# Nanobody variants against a molybdopterin synthase sulfur carrier subunit

Target, the molybdopterin synthase sulfur carrier subunit from Chloroflexota: MPTLFIPIEMRKLTNGAKSIEVAGITLRDAVSELNGLFPGIQDEIFSGTRIRPGLAAVIDGEQTVEGPRAKLKINSEVHFLKPISGGC

Starting nanobody, 121 residues: QVQLVETGGGSVQAGDSLTLSCAASERTFDIAGMGWYRQVPGKEREPVAALDLDKGDSNYADSVEGRFTISRDNAKNTMYLRMSSLKPEDTAVYYCAAIIGNKAHSFAFYWGQGTQVTVSS

This is the structural model for those sequences.
């Protein structure tokens, strides 16, 4: 099962869980599955059909360009990161 | 290994009420979230209700709000879904689900085997 690593800023929505194994085959499916038990977490990650501006989804060490449609492997690790802003 | 077992499903008429129960195995350590999903044949499984374990509040899908009530008996590790004013559109397999810790702050999503609810017009 893919594992979603919950950034500290969202852990109030997951009651302190740092990582959650889920059954989704795409990033969208995995996040949607979580949102069913943690309403609101999907909106922290997605804006419409895209990753929320100012957030990066990193799947197995590579930032996705496919966004929510990115496919997950059975042992995929997904991290959500805020890129450093400021133009450097 | 934690197992979730649903009971209380069955066949009823439109307008009736039915209460589903979900029991976890006797050894659960940490529960981060719990709720109910349902799946109509040929469609994806959809969320129905979730408990906010921090605040004790509940969240519902728009299609069931006002008709379904989720609750928990902490002493028995049992979750309930009271379904009232049932409609034929509520016919589905109902799954309880929980996010349960198997080591420090590492959690996994667990599903029950499902219980059939059939609502006849």
């Amino acid at each position: 099962m893919p594992t979603l690593f919950i950034p500290i800023e969202m852990r109030k929505l997951t009651n302190g869980a740092k990582s959650i194994e889920v059954a989704g085959i795409t990033l969208r499916d995995a996040v949607s599955e979580l949102n069913g038990l943690f309403p609101g977490i999907q909106d922290e990650i997605f804006s419409g059909t895209r990753i929320r501006p100012g957030l990066a989804a990193v799947i197995d060490g590579e930032q996705t360009v496919e966004g929510p449609r990115a496919k997950l492997k059975i042992n995929s690790e997904v991290h959500f990161l805020k890129p450093i802003s400021g133009g450097c | 290994q934690v197992q979730l077992v649903e009971t209380g499903g069955g066949s009823v008429q439109a307008g009736d009420s039915l209460t589903l129960s979900c029991a976890a195995s006797e050894r659960t350590f940490d529960i981060a979230g719990m709720g109910w999903y349902r799946q109509v044949p040929g469609k994806e499984r959809e969320p129905v209700a979730a408990l906010d374990l921090d605040k004790g509040d509940s969240n519902y899908a728009d299609s069931v709000e006002g008709r379904f009530t989720i609750s928990r008996d902490n002493a028995k590790n049992t979750m309930y879904l009271r379904m009232s004013s049932l409609k034929p559109e509520d016919t589905a397999v109902y799954y309880c689900a929980a996010i349960i810790g198997n080591k420090a702050h590492s959690f996994a999503f667990y599903w029950g085997q499902g219980t059939q609810v059939t609502v006849s017009s």

The site combines the target's S19–E21 strand, its helical residues T14, E33, G36 and L37, and nearby loop residues including N15, A17, F38 and P39. The nanobody's CDR3 pairs with the strand through backbone hydrogen bonds, while framework residues Y37, P47 and W111 meet the helix around target L37.

All structures and binding effects here are computed, and none is measured. Numbering is sequential along each chain, not an antibody scheme, and residues belong to the nanobody unless marked as the target's. Each variant is built on and compared with the current lead, initially the starting design.

## D to N at position 54, I to M at position 99

D54 in CDR2 grazes target N15, and I99 in CDR3 packs against target I20, L37 and F38. The variant is a poorer predicted binder. M99 keeps those partners, N54 also brushes target K12, and S106 gains a hydrogen bond to target S19. These contacts do not explain the decline.

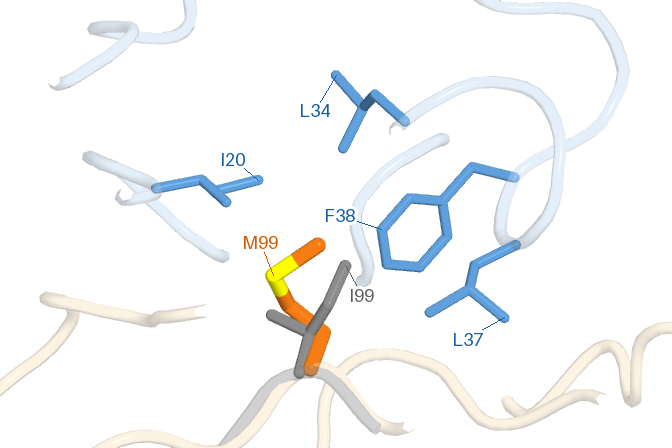
I to M at position 99 beside target I20, L37 and F38, with the old side chain gray, the new one orange and target residues blue. These views use one predicted model apiece and draw its polar contacts as dashes; the description keeps to bonds found in a majority of the models.

## G to L at position 33

G33 in CDR1 lightly touches target L37 and F38. This mutation is expected to hurt greatly, and the model cannot place the nanobody with confidence. Leucine probably needs more room than the spot offers.

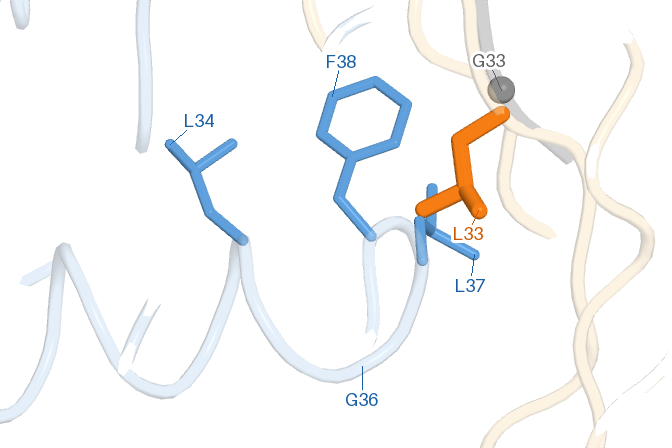
G to L at position 33 near target L37 and F38, overlaid on the lead's pose.

## N to D at position 59, S to K at 106, F to Y at 107

N59 in CDR2 rests on target P39. In CDR3, S106 grazes target S19, while F107 packs on target A17 and pairs its backbone with target S19 and E21. The variant ranks far lower, with no reliable complex. A charge beside the nonpolar proline could be costly, but no mutation is isolated.

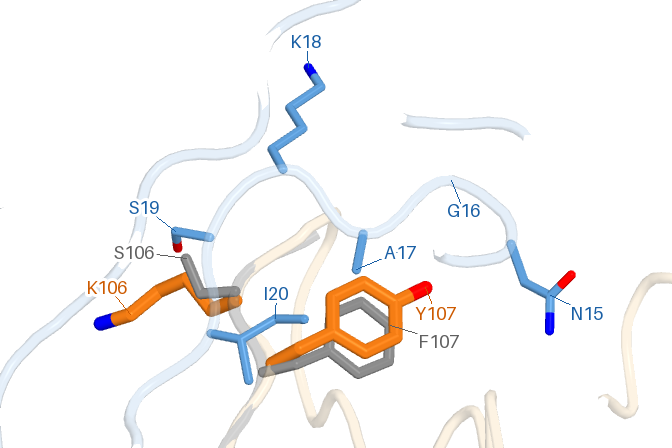
F to Y at position 107 and S to K at 106 near target A17–I20, overlaid on the lead's pose.

## N to I at position 59

N59 again starts against target P39. By the model, this variant is much less likely to bind, and its placement is uncertain. Hydrophobicity alone evidently does not suit this contact, and isoleucine's branched shape may fit badly.

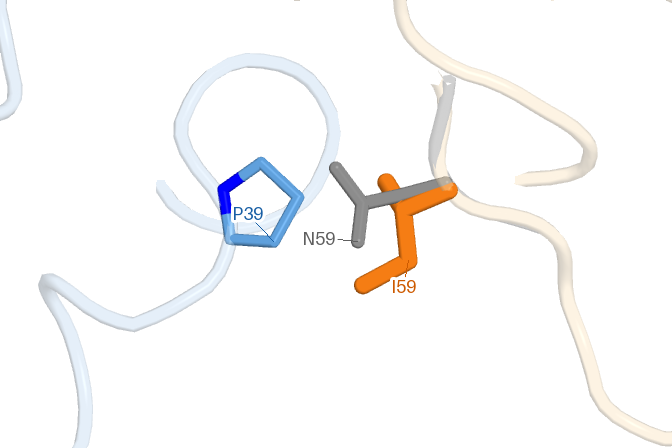
N to I at position 59 beside target P39, overlaid on the lead's pose.

## A to D at position 32, F to Y at 107, F to M at 109

The A32 backbone hydrogen-bonds to target N15. F107 and F109 pair with the target strand, F109 also packing on target E33 and L37. The combination is a far poorer predicted binder. Without a dependable structure, the cause remains open.

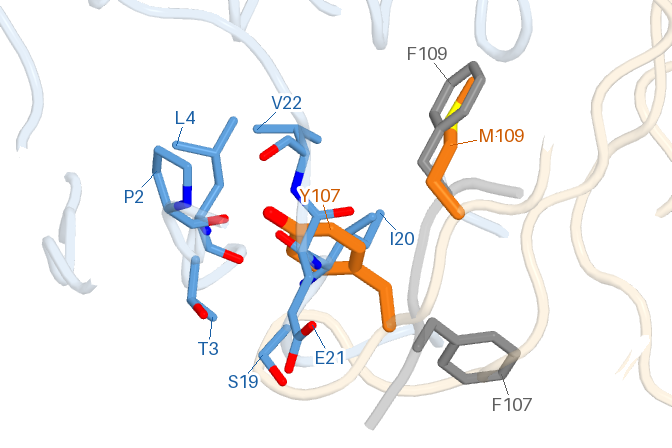
F to M at position 109 and F to Y at 107 along target S19–V22, overlaid on the lead's pose.

## G to H at position 33, L to Q at 51, L to N at 53, D to P at 54

All four make only glancing contact: G33 with target L37 and F38, L51 with target L37, and L53 and D54 with target N15. The variant ranks far lower and has no convincing pose. Histidine may crowd position 33, or the other mutations may distort CDR2.

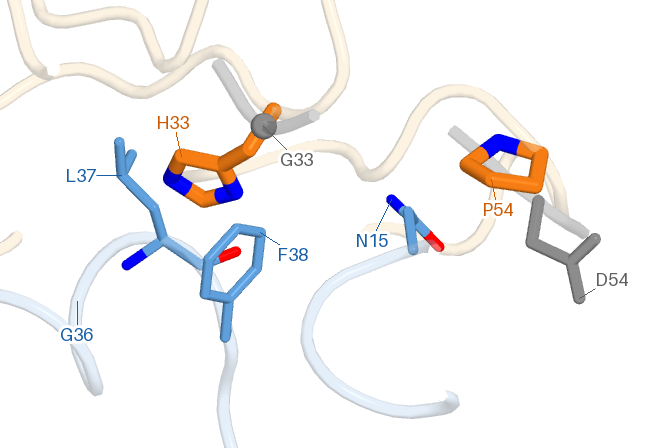
G to H at position 33 and D to P at 54 near target N15, L37 and F38, overlaid on the lead's pose.

## G to T at position 33, A to V at 97, I to E at 99, F to I at 109

Each original residue touches target L37, and I99 also packs on target I20 and F38. These mutations are expected to hurt severely, and no trustworthy complex emerges. Burying glutamate in this hydrophobic patch is a plausible cause, as is crowding by the branched replacements.

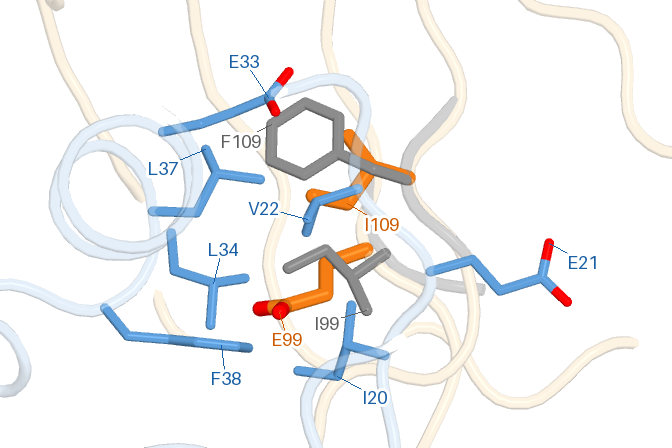
F to I at position 109 and I to E at 99 near target I20, L37 and F38, overlaid on the lead's pose.

## G to F at position 33, D to S at 54, I to M at 99

G33 and I99 both face target L37 and F38, and D54 skims target N15. The model finds this variant far less likely to bind and cannot settle its position. The result fits limited space at position 33, though two other mutations accompany the phenylalanine.

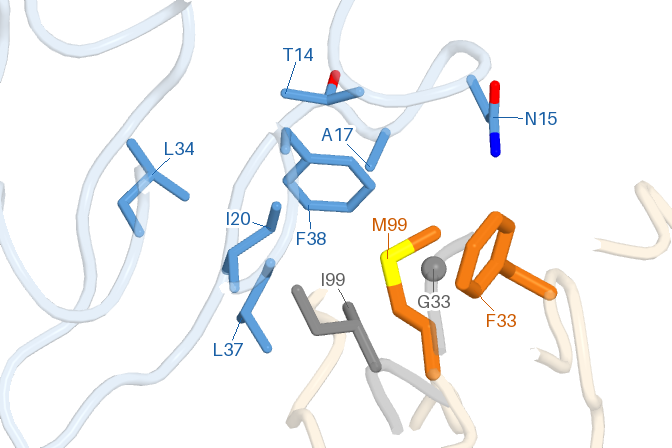
I to M at position 99 and G to F at 33 near target I20, L37 and F38.

## I to A at position 99

I99 lies against target I20, L37 and F38. The alanine variant ranks higher and becomes the current lead. A99 keeps only target F38, but A32 now also packs there, F109 reaches target I20, and S106 hydrogen-bonds to target S19. W111 loses its hydrogen bond to target E33. A smaller side chain probably lets its neighbors settle closer.

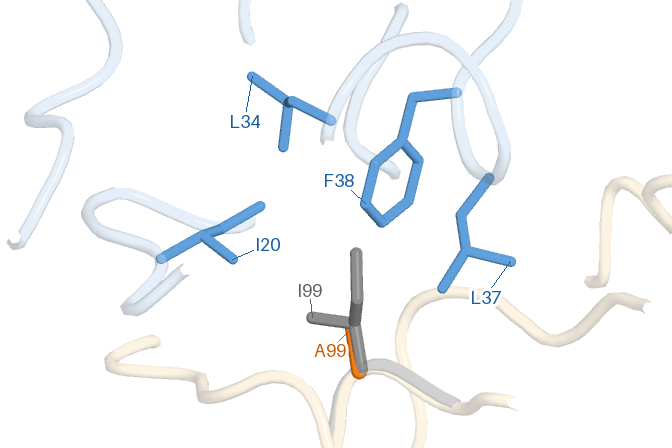
I to A at position 99 beside target I20, L37 and F38.

## A to D at position 32, D to V at 54, F to Y at 107, F to M at 109

A32 contacts target N15 and F38, and D54 grazes target N15. F107 lies on target A17, while F109 packs on target I20, V22, E33, L34, L37 and F38. The variant is a poorer predicted binder.

D32 and V54 pack on target N15, Y107 adds target I20, and D52 and K55 gain hydrogen bonds. However, M109 misses target L34 and F38, A97 leaves target L37, and the S106 bond disappears. Aspartate beside target F38 may be unfavorable, but the mutations cannot be separated.

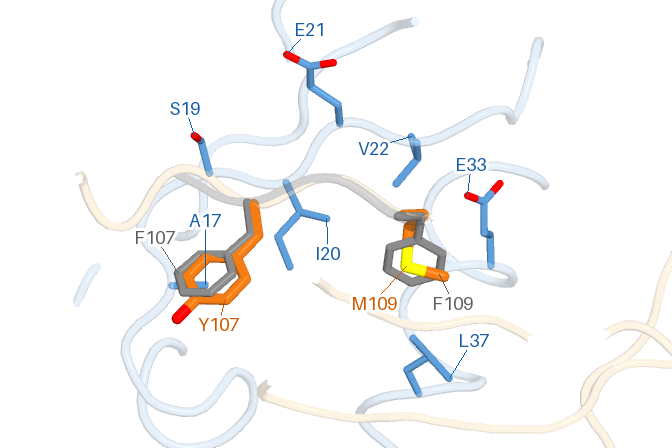
F to M at position 109 and F to Y at 107 near target A17, S19–V22 and L37.

## S to H at position 106, F to Y at 107, A to R at 108

Along the target strand, S106 hydrogen-bonds to target S19, F107 packs on target A17, and A108 on target E21. Together the mutations are expected to help, and all three carry forward. H106 preserves the hydrogen bond, Y107 adds target I20, and R108 packs on target M1 and forms a salt bridge with target E21. That charge pairing is a plausible, unisolated contributor.

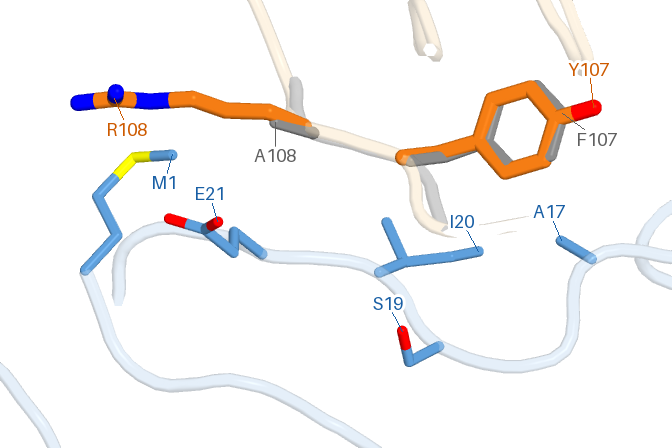
F to Y at position 107 and A to R at 108 near target M1, A17, I20 and E21.

## Y to I at position 107

Y107 covers target A17 and I20 and pairs with the strand backbone. The variant ranks far lower. I107 retains these contacts and adds target F38, while D54 packs on target N15, so the contacts offer no explanation. A flat ring may simply fit better.

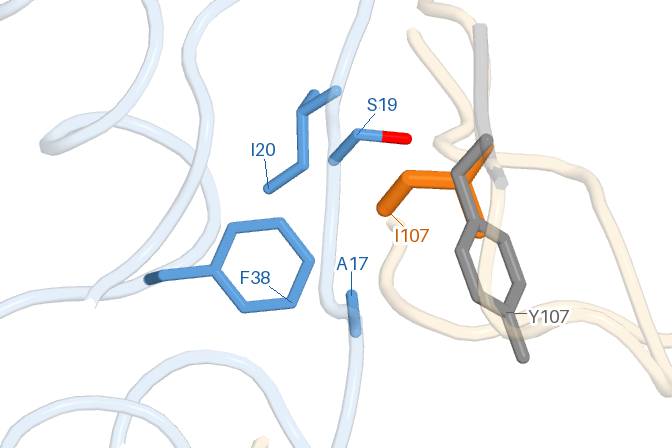
Y to I at position 107 near target A17, I20 and F38.

## A to M at position 32, D to S at 54, A to W at 104

A32 bonds to target N15 and packs on target F38, while D54 and A104 just reach target N15 and K18, respectively. Binding is much less likely, by the model. S54 hydrogen-bonds to target N15, Y107 gains bonds to the target backbone, and W104 stays peripheral. M32 loses target F38, which may outweigh those additions.

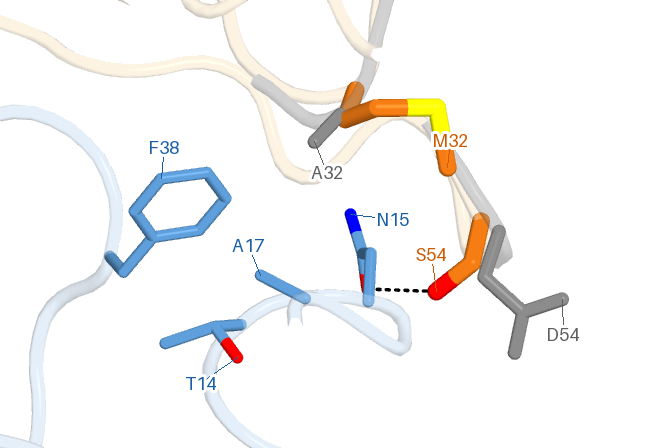
A to M at position 32 and D to S at 54 near target N15 and F38.

## M to A at position 34, F to M at 109

M34 in CDR1 skims target L37, and F109 spans the patch from target I20 to F38. This variant is a better predicted binder and takes over as the current lead. A34 remains marginal, M109 gives up target L34 and F38, and A97 leaves target L37. These losses do not explain the gain, and neither mutation is tested alone.

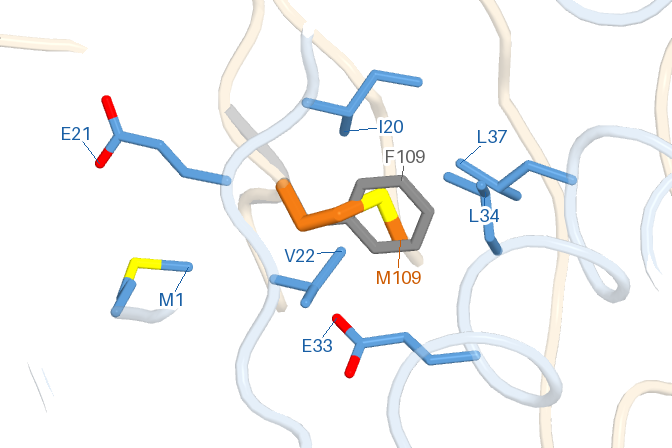
F to M at position 109 near target I20, V22, E33 and L37.

## Y to N at position 107

Y107 still packs on target A17 and I20. The mutation is expected to hurt greatly, leaving no credible pose. A small polar amide, like isoleucine, appears unable to substitute for the ring.

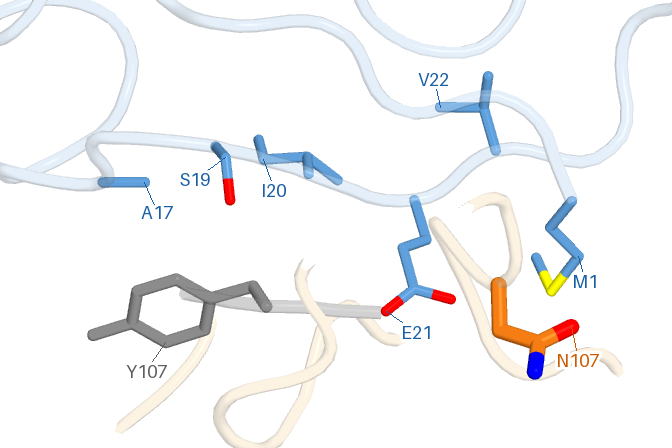
Y to N at position 107 near target A17 and I20, overlaid on the lead's pose.

## G to V at position 35, Y to F at 107, R to Y at 108

G35 brushes target L37, Y107 covers target A17 and I20, and R108 forms the salt bridge with target E21. The variant ranks far lower and cannot be placed reliably. Earlier leads tolerate F107, so crowding by V35 or loss of the charge pair seems the likelier cause.

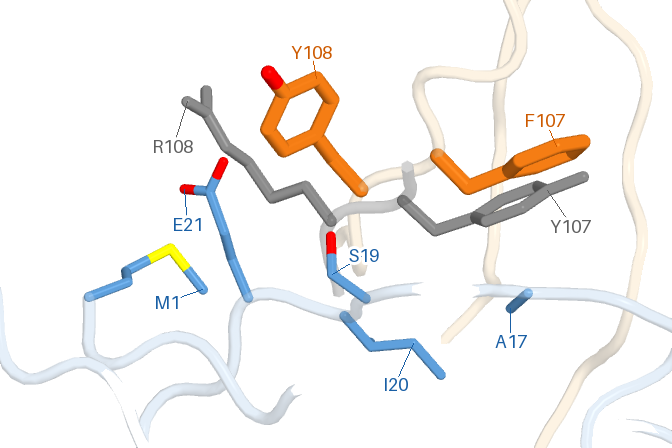
Y to F at position 107 and R to Y at 108 near target M1, A17 and E21, overlaid on the lead's pose.

## A to N at position 32, G to A at 33, D to N at 52, L to V at 53

A32 contacts target N15 and F38, and G33 grazes target L37 and F38. D52 and L53 have no consistent partner. The model rates this variant more likely to bind, and all four mutations are retained.

N32 hydrogen-bonds to the target T14 backbone while keeping target F38, A33 packs on target L37 and F38, and N52 hydrogen-bonds to target N15. V53 still lacks a partner. W111 regains its bond to target E33, and A50 leaves target P39. A methyl may fill space too tight for larger groups, and neutral amides suit the polar rim, though the credit is shared.

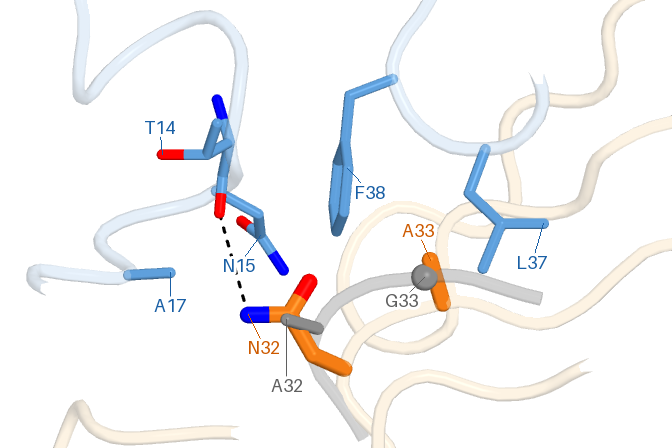
A to N at position 32 and G to A at 33 near target T14, L37 and F38.

## N to R at position 32, A to L at 34, N to L at 52, N to L at 59

N32 and N52 hydrogen-bond to target T14 and N15, respectively, A34 skims target L37, and N59 rests on target P39. The result is a far poorer predicted binder. R32 packs on target N15 and F38, L52 on target F38, and L34 and L59 keep the old contacts. Both amide bonds vanish, as does one from N102 to target E21, suggesting that packing cannot replace them.

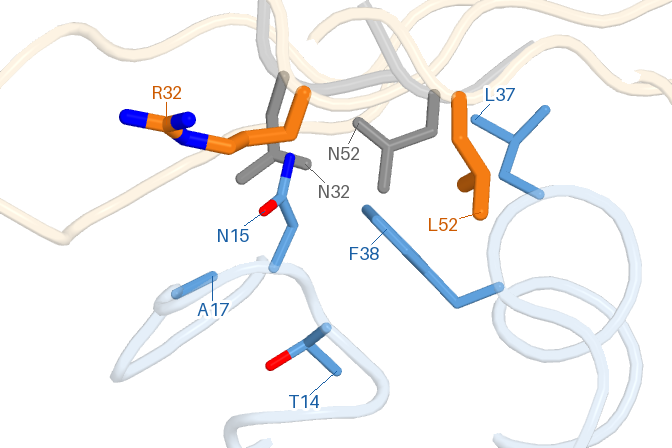
N to R at position 32 and N to L at 52 near target T14, N15 and F38.

## The final design

The best design is the variant that introduces N32, A33, N52 and V53, and it inherits A34, A99, H106, Y107, R108 and M109. It ranks far higher than the start, with a confidently predicted interface.

Final sequence: QVQLVETGGGSVQAGDSLTLSCAASERTFDINAAGWYRQVPGKEREPVAALNVDKGDSNYADSVEGRFTISRDNAKNTMYLRMSSLKPEDTAVYYCAAAIGNKAHHYRMYWGQGTQVTVSS

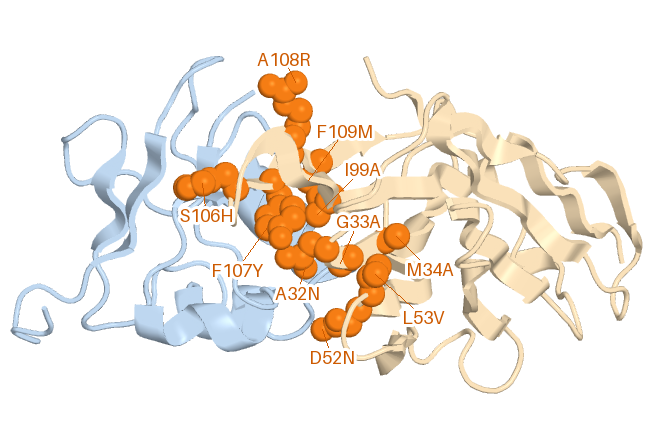
The final complex, with the target pale blue, the nanobody pale orange and mutated side chains as orange spheres.

## What the predictions favor

Along the target's S19–E21 strand, the predictions favor CDR3 backbone pairing through positions 105, 107 and 109, with a hydrogen-bonding side chain at 106, an aromatic ring at 107 and arginine at 108 opposite target E21. Around target I20, L37 and F38, they favor modest bulk: alanine at 33 and 99, with methionine fitting at 109. At target T14 and N15, they favor neutral amides at 32 and 52. Framework Y37, P47 and W111, never mutated, hold the target helix.

They disfavor large residues at 33, isoleucine or asparagine at 107, and replacing N59 beside target P39. Only the mutations I to A at 99, G to L at 33, N to I at 59 and Y to I or N at 107 are tested alone, so the other preferences are less certain.